A lone histidine sits at one end of this site on an archaeal class IV adenylate cyclase, beyond which lies a patch of leucines and isoleucine bordered by charged side chains. The binder is a 64-residue minibinder that meets it with two helices.

Target sequence: MEVEIKAKIENRENVENKLRELGAIFVGEETEEDIYFQHPSRNFALTDEALRIRNGKVLTYKGPKVDKDTKSREEIEVNIENGNKMREILKKLGFVPVAKVRKIRRIYKIGEVTVSIDHLDLLGDFVEIECIGEYSSSRHKVFQLATLLELREFIRKSYLELLIEKIGRIKDQGL

Starting binder sequence: MSPEEKERRELEAEQNYQQVLQYKAQMEAADAKKARGEYSEETAARLKAEYLRLAGEIIKKFSQ

Computed backbone of the complex, before any changes:
Amino acid sequence: MEVEIKAKIENRENVENKLRELGAIFVGEETEEDIYFQHPSRNFALTDEALRIRNGKVLTYKGPKVDKDTKSREEIEVNIENGNKMREILKKLGFVPVAKVRKIRRIYKIGEVTVSIDHLDLLGDFVEIECIGEYSSSRHKVFQLATLLELREFIRKSYLELLIEKIGRIKDQGL
Amino acid sequence: MSPEEKERRELEAEQNYQQVLQYKAQMEAADAKKARGEYSEETAARLKAEYLRLAGEIIKKFSQ
Repeated sequence: MEVEIKAKIENRENVENKLRELGAIFVGEETEEDIYFQHPSRNFALTDEALRIRNGKVLTYKGPKVDKDTKSREEIEVNIENGNKMREILKKLGFVPVAKVRKIRRIYKIGEVTVSIDHLDLLGDFVEIECIGEYSSSRHKVFQLATLLELREFIRKSYLELLIEKIGRIKDQGL
Repeated sequence: MSPEEKERRELEAEQNYQQVLQYKAQMEAADAKKARGEYSEETAARLKAEYLRLAGEIIKKFSQ
């Protein structure tokens, strides 16, 4: 089971310095471009589900959140050889692309815990902390690290949900 | 895994979590002393970095 939390951060460099002081290992930096799809008859916003293609290479289904304190959810992933063909299959089945989310992600590891420092245009900087394993033990590891990083603004919403809300506010202010 | 082994692992995890909280409290105490003028900014930062290093060792220990 994957236990995950997300927090908004104001000082990205400060968080990365703390990770280095904790002895975390920098794994790398990547750009993630996610195209999200809406189901033809289920409203994913109401069911708390998601379907996306990442970088044209990975198809991911995310189920509803499983607890109140984290962003934890069932995830089913499969590598795809042809993202354009997969998009066409989804289109034939009635799915519609509804958003693109792009982030620059810097990845650290400490023990069994993964920490991602994310930058998204319009939204700013975030940290995600995740651990895969037995729920109770993984939860302890994740929250221990969150405490040590002095994270304060915890967010249960996905980047997709945050982006949709941000765009809606911009349009309302422009009218 | 046996009920006894599961209980032992949960107890150890809780003890490690409490130790991390104690290091966090020490970091907060260093900041409080800085705010009262008892510590310089440099002294408080050095102590907090040491407590973070020690907490990191606890977290790595869970991985073994």

Every complex here is a computed model, so each binding outcome is a prediction rather than a measurement. Substitutions are always in the binder, and each mutant is made from, and compared with, the best design so far.

## Mutant 1

Will p.Asn16Ser + p.Met27Gly + p.Gly56Trp let the binder engage the target more strongly? No, less strongly, by prediction. Originally, Asn16 and Met27 on binder helix 1 graze target Gln144 and Leu148 respectively, while Gly56 on helix 2 skims target Leu22 and Ile110. The mutant cannot be placed reliably. Tryptophan may be too bulky here, but no single substitution can be blamed.

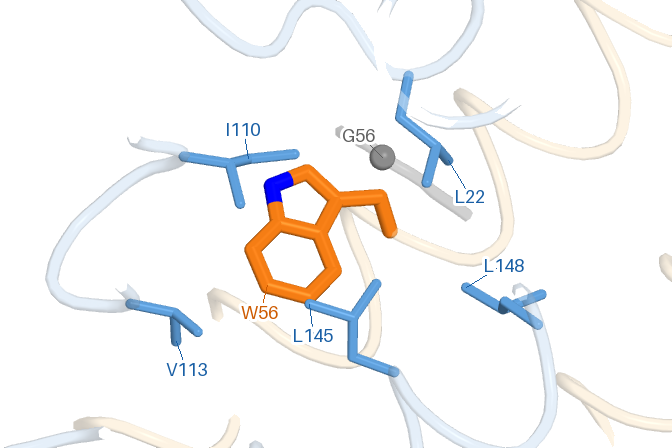
Close-up of p.Gly56Trp, with the old side chain gray, the new one orange, and target Leu22, Ile110, Val113, Leu145 and Leu148 blue. These views use one predicted model apiece and draw its polar contacts as dashes; some don't hold up in repeat predictions, and the text doesn't count them.

## Mutant 2

Which word fits the predicted binding of p.Leu52Trp, stronger or weaker? Weaker. Leu52, on binder helix 2, nestles among target Lys18, Glu21, Leu22 and Leu148. With tryptophan, no dependable arrangement emerges, suggesting that the large ring fits this spot poorly.

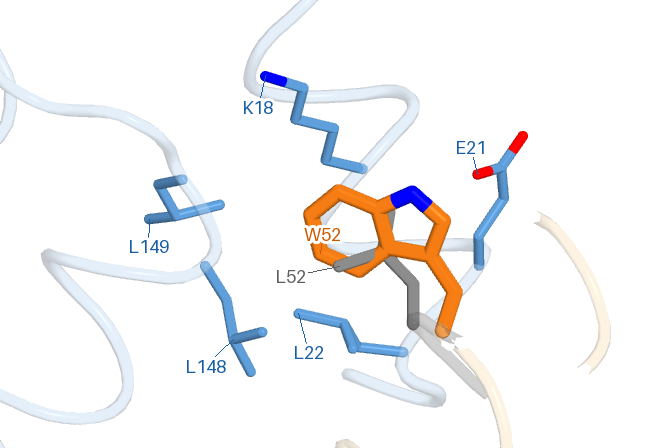
Close-up of p.Leu52Trp with target Lys18, Glu21, Leu22 and Leu148.

## Mutant 3

Any binding benefit from p.Glu28Asp? Yes, a predicted benefit. On binder helix 1, Glu28 has no lasting contact, whereas Asp28 lies near target Glu150, a like charge that cannot explain the gain. Changes elsewhere might: binder Lys48 forms a salt bridge to that glutamate and binder Ile59 reaches target Gln144 and Leu145, although binder Ser63 loses a hydrogen bond. Asp28 is carried forward.

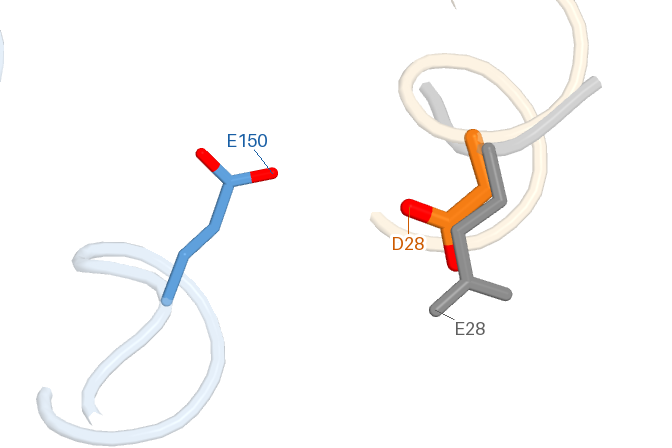
Close-up of p.Glu28Asp with target Glu150.

## Mutant 4

Would the binder bind better or worse after p.Phe62Leu? Neither, it is expected to be similar. Near the end of binder helix 2, leucine rests against target Lys141, which phenylalanine only brushes. Losses elsewhere, including the binder's Lys48 salt bridge, may offset this. Phe62 stays.

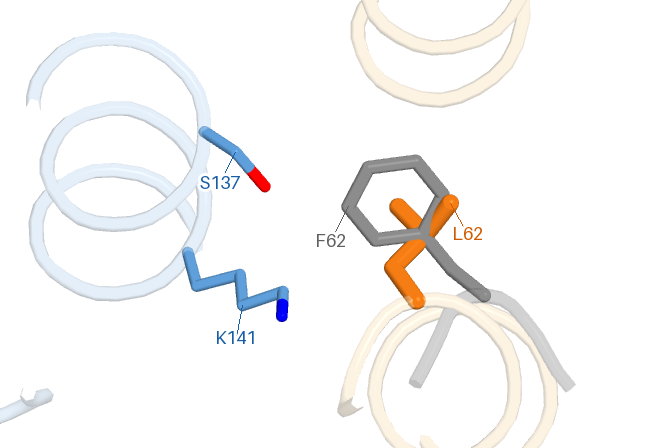
Close-up of p.Phe62Leu with target Ser137 and Lys141.

## Mutant 5

For binding, is p.Ile59Phe an upgrade or a downgrade? Neither; a predicted sideways move. Ile59, on binder helix 2, contacts target Ile110, Gln144 and Leu145, and the ring adds Val113, Lys141 and Leu148. Isoleucine apparently supplies enough hydrophobic surface already, and it stays.

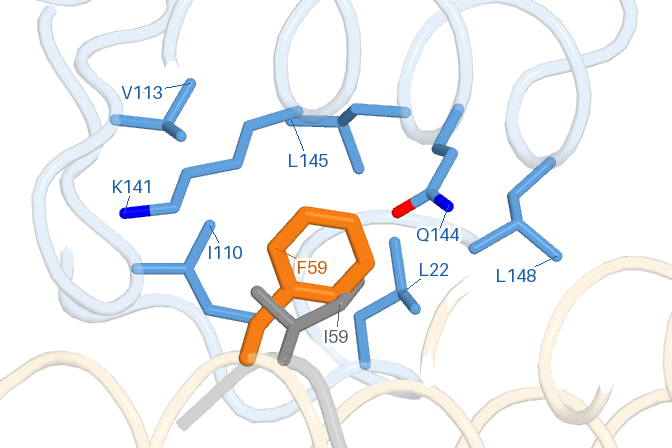
Close-up of p.Ile59Phe with target Ile110, Val113, Lys141, Gln144, Leu145 and Leu148.

## Mutant 6

Will p.Val20Ala + p.Asp28Glu + p.Gly56Ala make the binder hold on more strongly? No, far less strongly in the model, which finds no convincing placement. Shrinking Val20 on binder helix 1 may sacrifice its packing against target Gln144 and Leu148, while Ala56 may crowd target Leu22 and Ile110. The remaining substitution undoes an earlier gain, and the three effects cannot be separated.

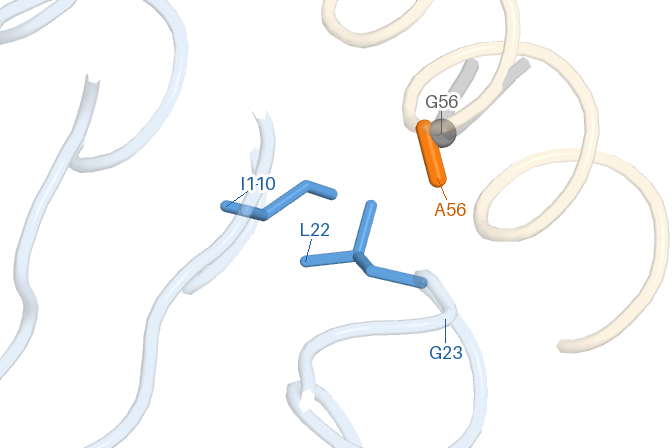
Close-up of p.Gly56Ala, laid onto the earlier design's pose, with target Leu22, Gly23 and Ile110.

## Mutant 7

Is binding stronger or weaker with p.Lys60Arg? Neither; it is computed to be about equal. On binder helix 2, arginine keeps lysine's contact with target Ile110 and adds a hydrogen bond to the backbone of target Leu22. That bond seems to add little, so Lys60 stays.

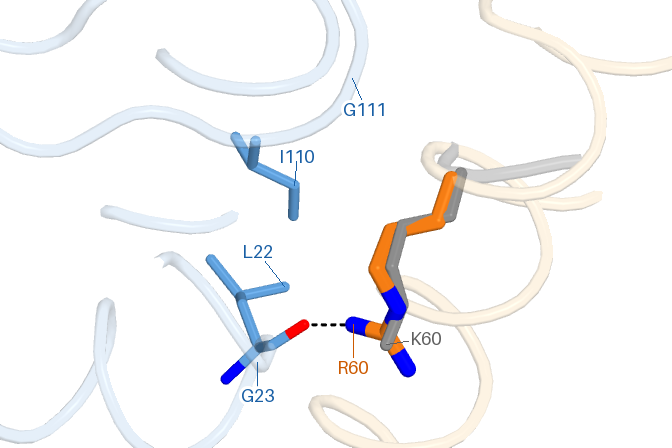
Close-up of p.Lys60Arg with target Leu22, Gly23, Ile110 and Gly111.

## Mutant 8

Does p.Asn16Asp bring any binding benefit? No benefit and no harm are predicted. Both side chains only graze target Gln144 from binder helix 1, probably too lightly for the added charge to matter. Asn16 stays.

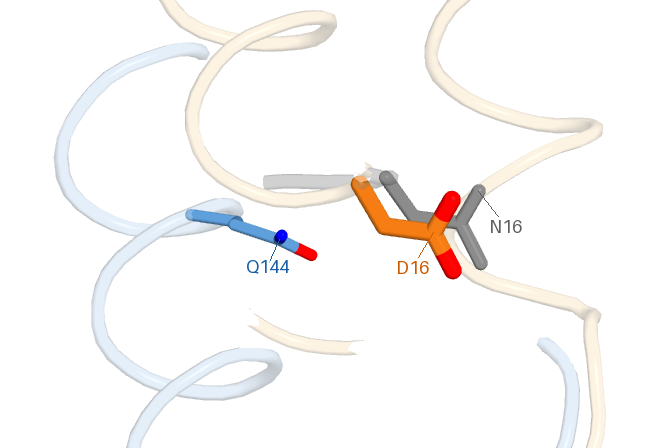
Close-up of p.Asn16Asp with target Gln144.

## Mutant 9

Would the binder bind better or worse after p.Glu14Lys + p.Tyr17Ser + p.Lys60Arg? Better, by prediction. On binder helix 1, Lys14 gives up glutamate's hydrogen bond to target His140. Ser17 bonds to that histidine instead, replacing tyrosine's packing against target His140 and Gln144. Binder Arg60 keeps target Ile110, touches Gly23 and bonds to the Leu22 backbone, while binder Arg53 gains a backbone-to-backbone bond with target Glu21. Arg60 alone is neutral, so the gain probably needs one or both helix 1 changes. All three are carried forward.

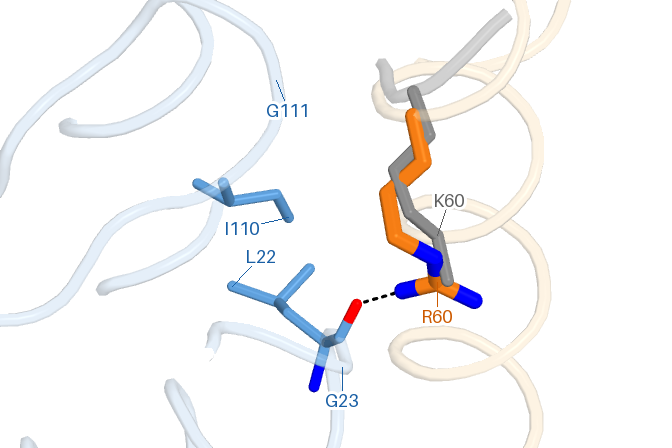
Close-up of p.Lys60Arg with target Leu22, Gly23, Ile110 and Gly111.

## Mutant 10

Is p.Lys24Arg + p.Ile59Phe + p.Phe62Met an upgrade or a downgrade for binding? A predicted downgrade. Lys24, on binder helix 1, lies against target Thr147 and Leu148. Arginine bonds to the Thr147 backbone and touches target Glu150, but also approaches target Arg152. Binder Phe59 again spreads widely, and Met62 reaches target Lys141 where phenylalanine has no stable contact. Repulsion between the arginines could outweigh these gains, though no mutant isolates it.

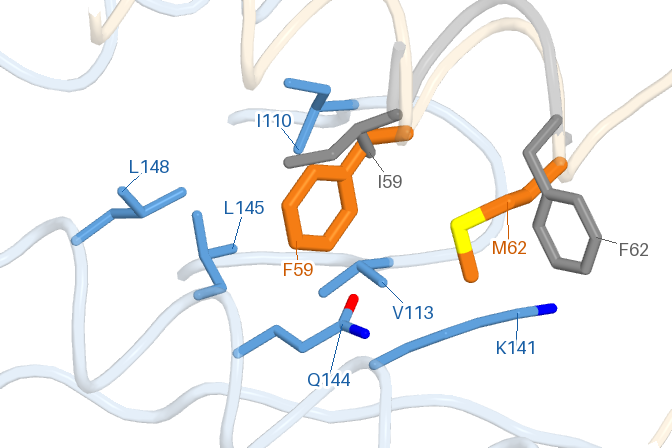
Close-up of p.Ile59Phe + p.Phe62Met with target Ile110, Val113, Lys141, Gln144, Leu145 and Leu148.

## Mutant 11

Will p.Leu52Trp let the current binder engage more strongly? No, far less strongly, as modelled. Tryptophan retains leucine's four partners and bonds to the backbone of target Lys18. However, binder Ser17 loses its bond to target His140, and binder Lys24 leaves target Thr147. The bulky ring may be shifting the whole binder.

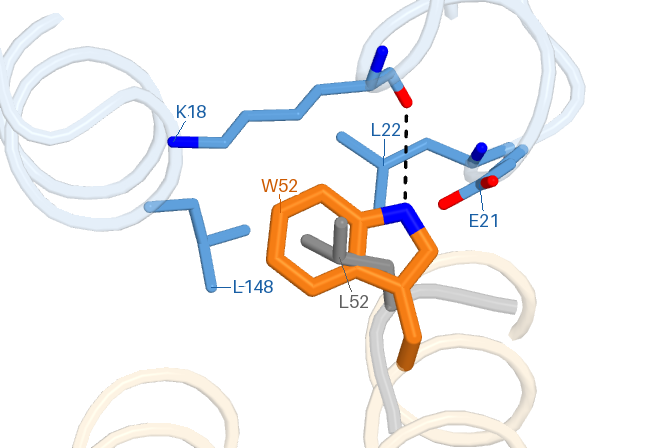
Close-up of p.Leu52Trp with target Lys18, Glu21, Leu22 and Leu148.

## Mutant 12

Which describes binding with p.Arg53Leu, stronger or weaker? Much weaker, by prediction. On binder helix 2, the backbone bond to target Glu21 gives way to a glancing touch, and the Lys48 salt bridge disappears. Leucine has the same backbone groups, and mutant 4 loses that bridge harmlessly, so the contacts do not explain so large a drop.

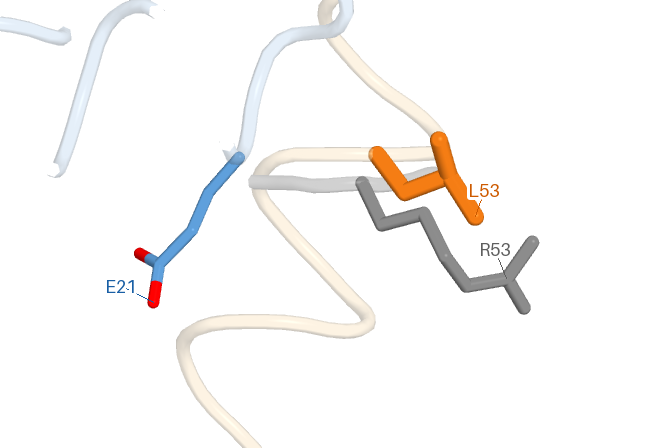
Close-up of p.Arg53Leu with target Glu21.

## Mutant 13

Any binding benefit from p.Ala55Gly? Yes, a large predicted benefit. Ala55, on binder helix 2, presses against target Leu148, whereas glycine just skims it and target Leu22. The binder's Arg53 backbone bond goes, but its Glu10 gains hydrogen bonds to target Ser136 and His140, and its Ala13 meets that histidine. Removing a methyl group may let both helices settle more favorably. Gly55 is carried forward.

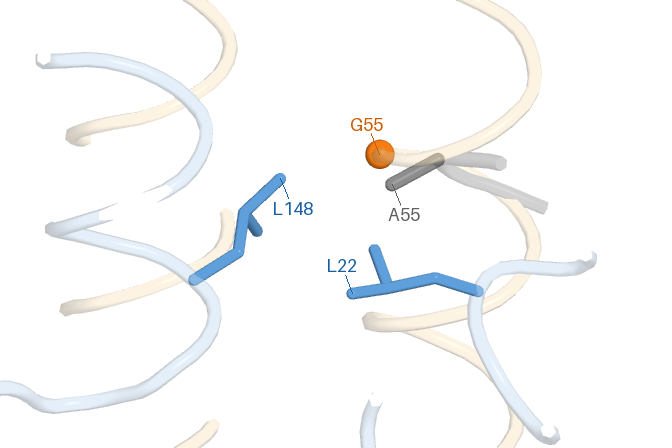
Close-up of p.Ala55Gly with target Leu22 and Leu148.

## Mutant 14

Would binding be better or worse after p.Ser17Phe? Worse, the model suggests. Binder Ser17 hydrogen-bonds to target His140 and Gln144. Phenylalanine instead leans on target Phe143 and Gln144, and binder Glu10 loses its bond to the histidine. This polar spot seems to prefer a small hydroxyl side chain to a ring, consistent with mutant 9.

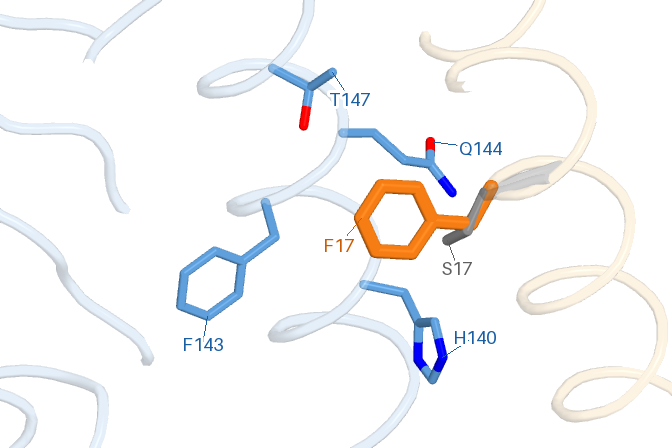
Close-up of p.Ser17Phe with target His140, Phe143, Gln144 and Thr147.

## Mutant 15

For binding, is p.Lys24Leu an upgrade or a downgrade? A steep predicted downgrade. Both side chains contact target Thr147 and Glu150, but the binder's Lys48 salt bridge is lost. Lysine's charge may ease repulsion between target Glu150 and binder Asp28 and Asp31. Shape may matter too, since the mutant containing Arg24 also falls behind.

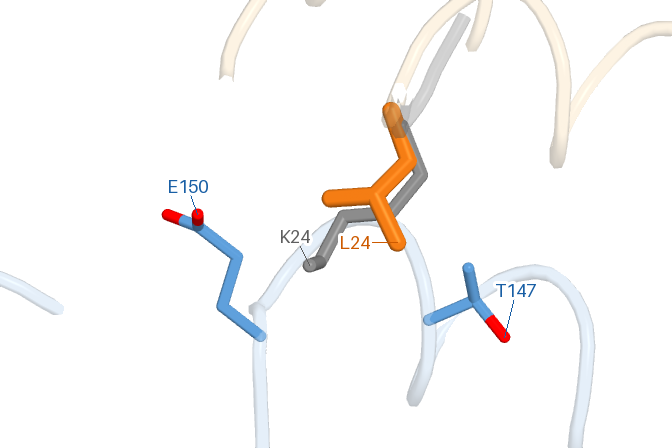
Close-up of p.Lys24Leu with target Thr147 and Glu150.

## Mutant 16

Does p.Arg9Lys make binding stronger or weaker? Neither; the prediction is about equal. Neither side chain on binder helix 1 keeps contact with the target. Binder Glu10 loses both hydrogen bonds without evident cost, so they probably do not explain the Gly55 gain alone. Arg9 stays.

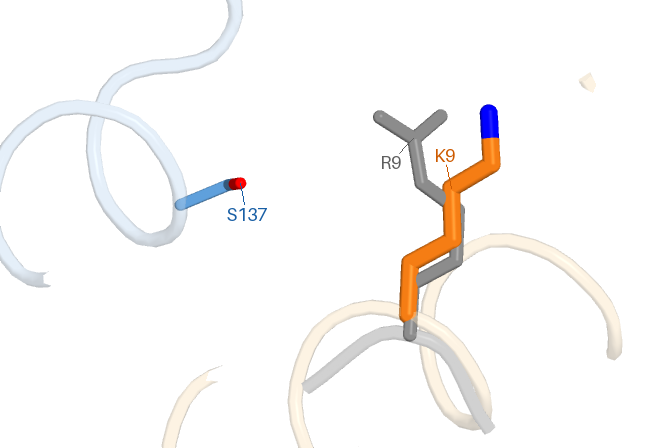
Close-up of p.Arg9Lys with target Ser137.

## What the target wants

The best design overall is mutant 13, carrying p.Glu14Lys + p.Tyr17Ser + p.Glu28Asp + p.Ala55Gly + p.Lys60Arg. It is predicted to bind far better than the start, with a confidently modelled interface.

Final binder sequence: MSPEEKERRELEAKQNSQQVLQYKAQMDAADAKKARGEYSEETAARLKAEYLRLGGEIIRKFSQ

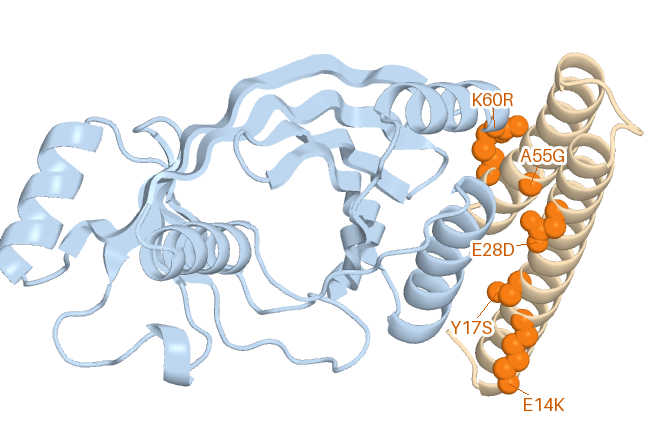
The whole final complex, with the target pale blue, the binder pale orange and side chains that differ from the start as orange spheres.

The predictions favor a center of medium-sized hydrophobic side chains: binder Val20 and Leu52 against target Leu148, and binder Ile59 against target Ile110 and Leu145, where phenylalanine alone gains nothing. Beside these, they favor glycine at binder position 55 and perhaps 56, which is only ever changed in combination.

At the polar edges, they favor binder Ser17 bonding to target His140 and Gln144, and binder Lys24 near target Glu150, possibly helped by the Lys48 salt bridge. Binder Asp28 and Arg53 are also preferred, for less clear reasons, while positions 9, 16, 60 and 62 tolerate the single substitutions tried.

The predictions argue against tryptophan at binder position 52, phenylalanine at 17 and leucine at 24 or 53, and against adding bulk merely to touch more of the target.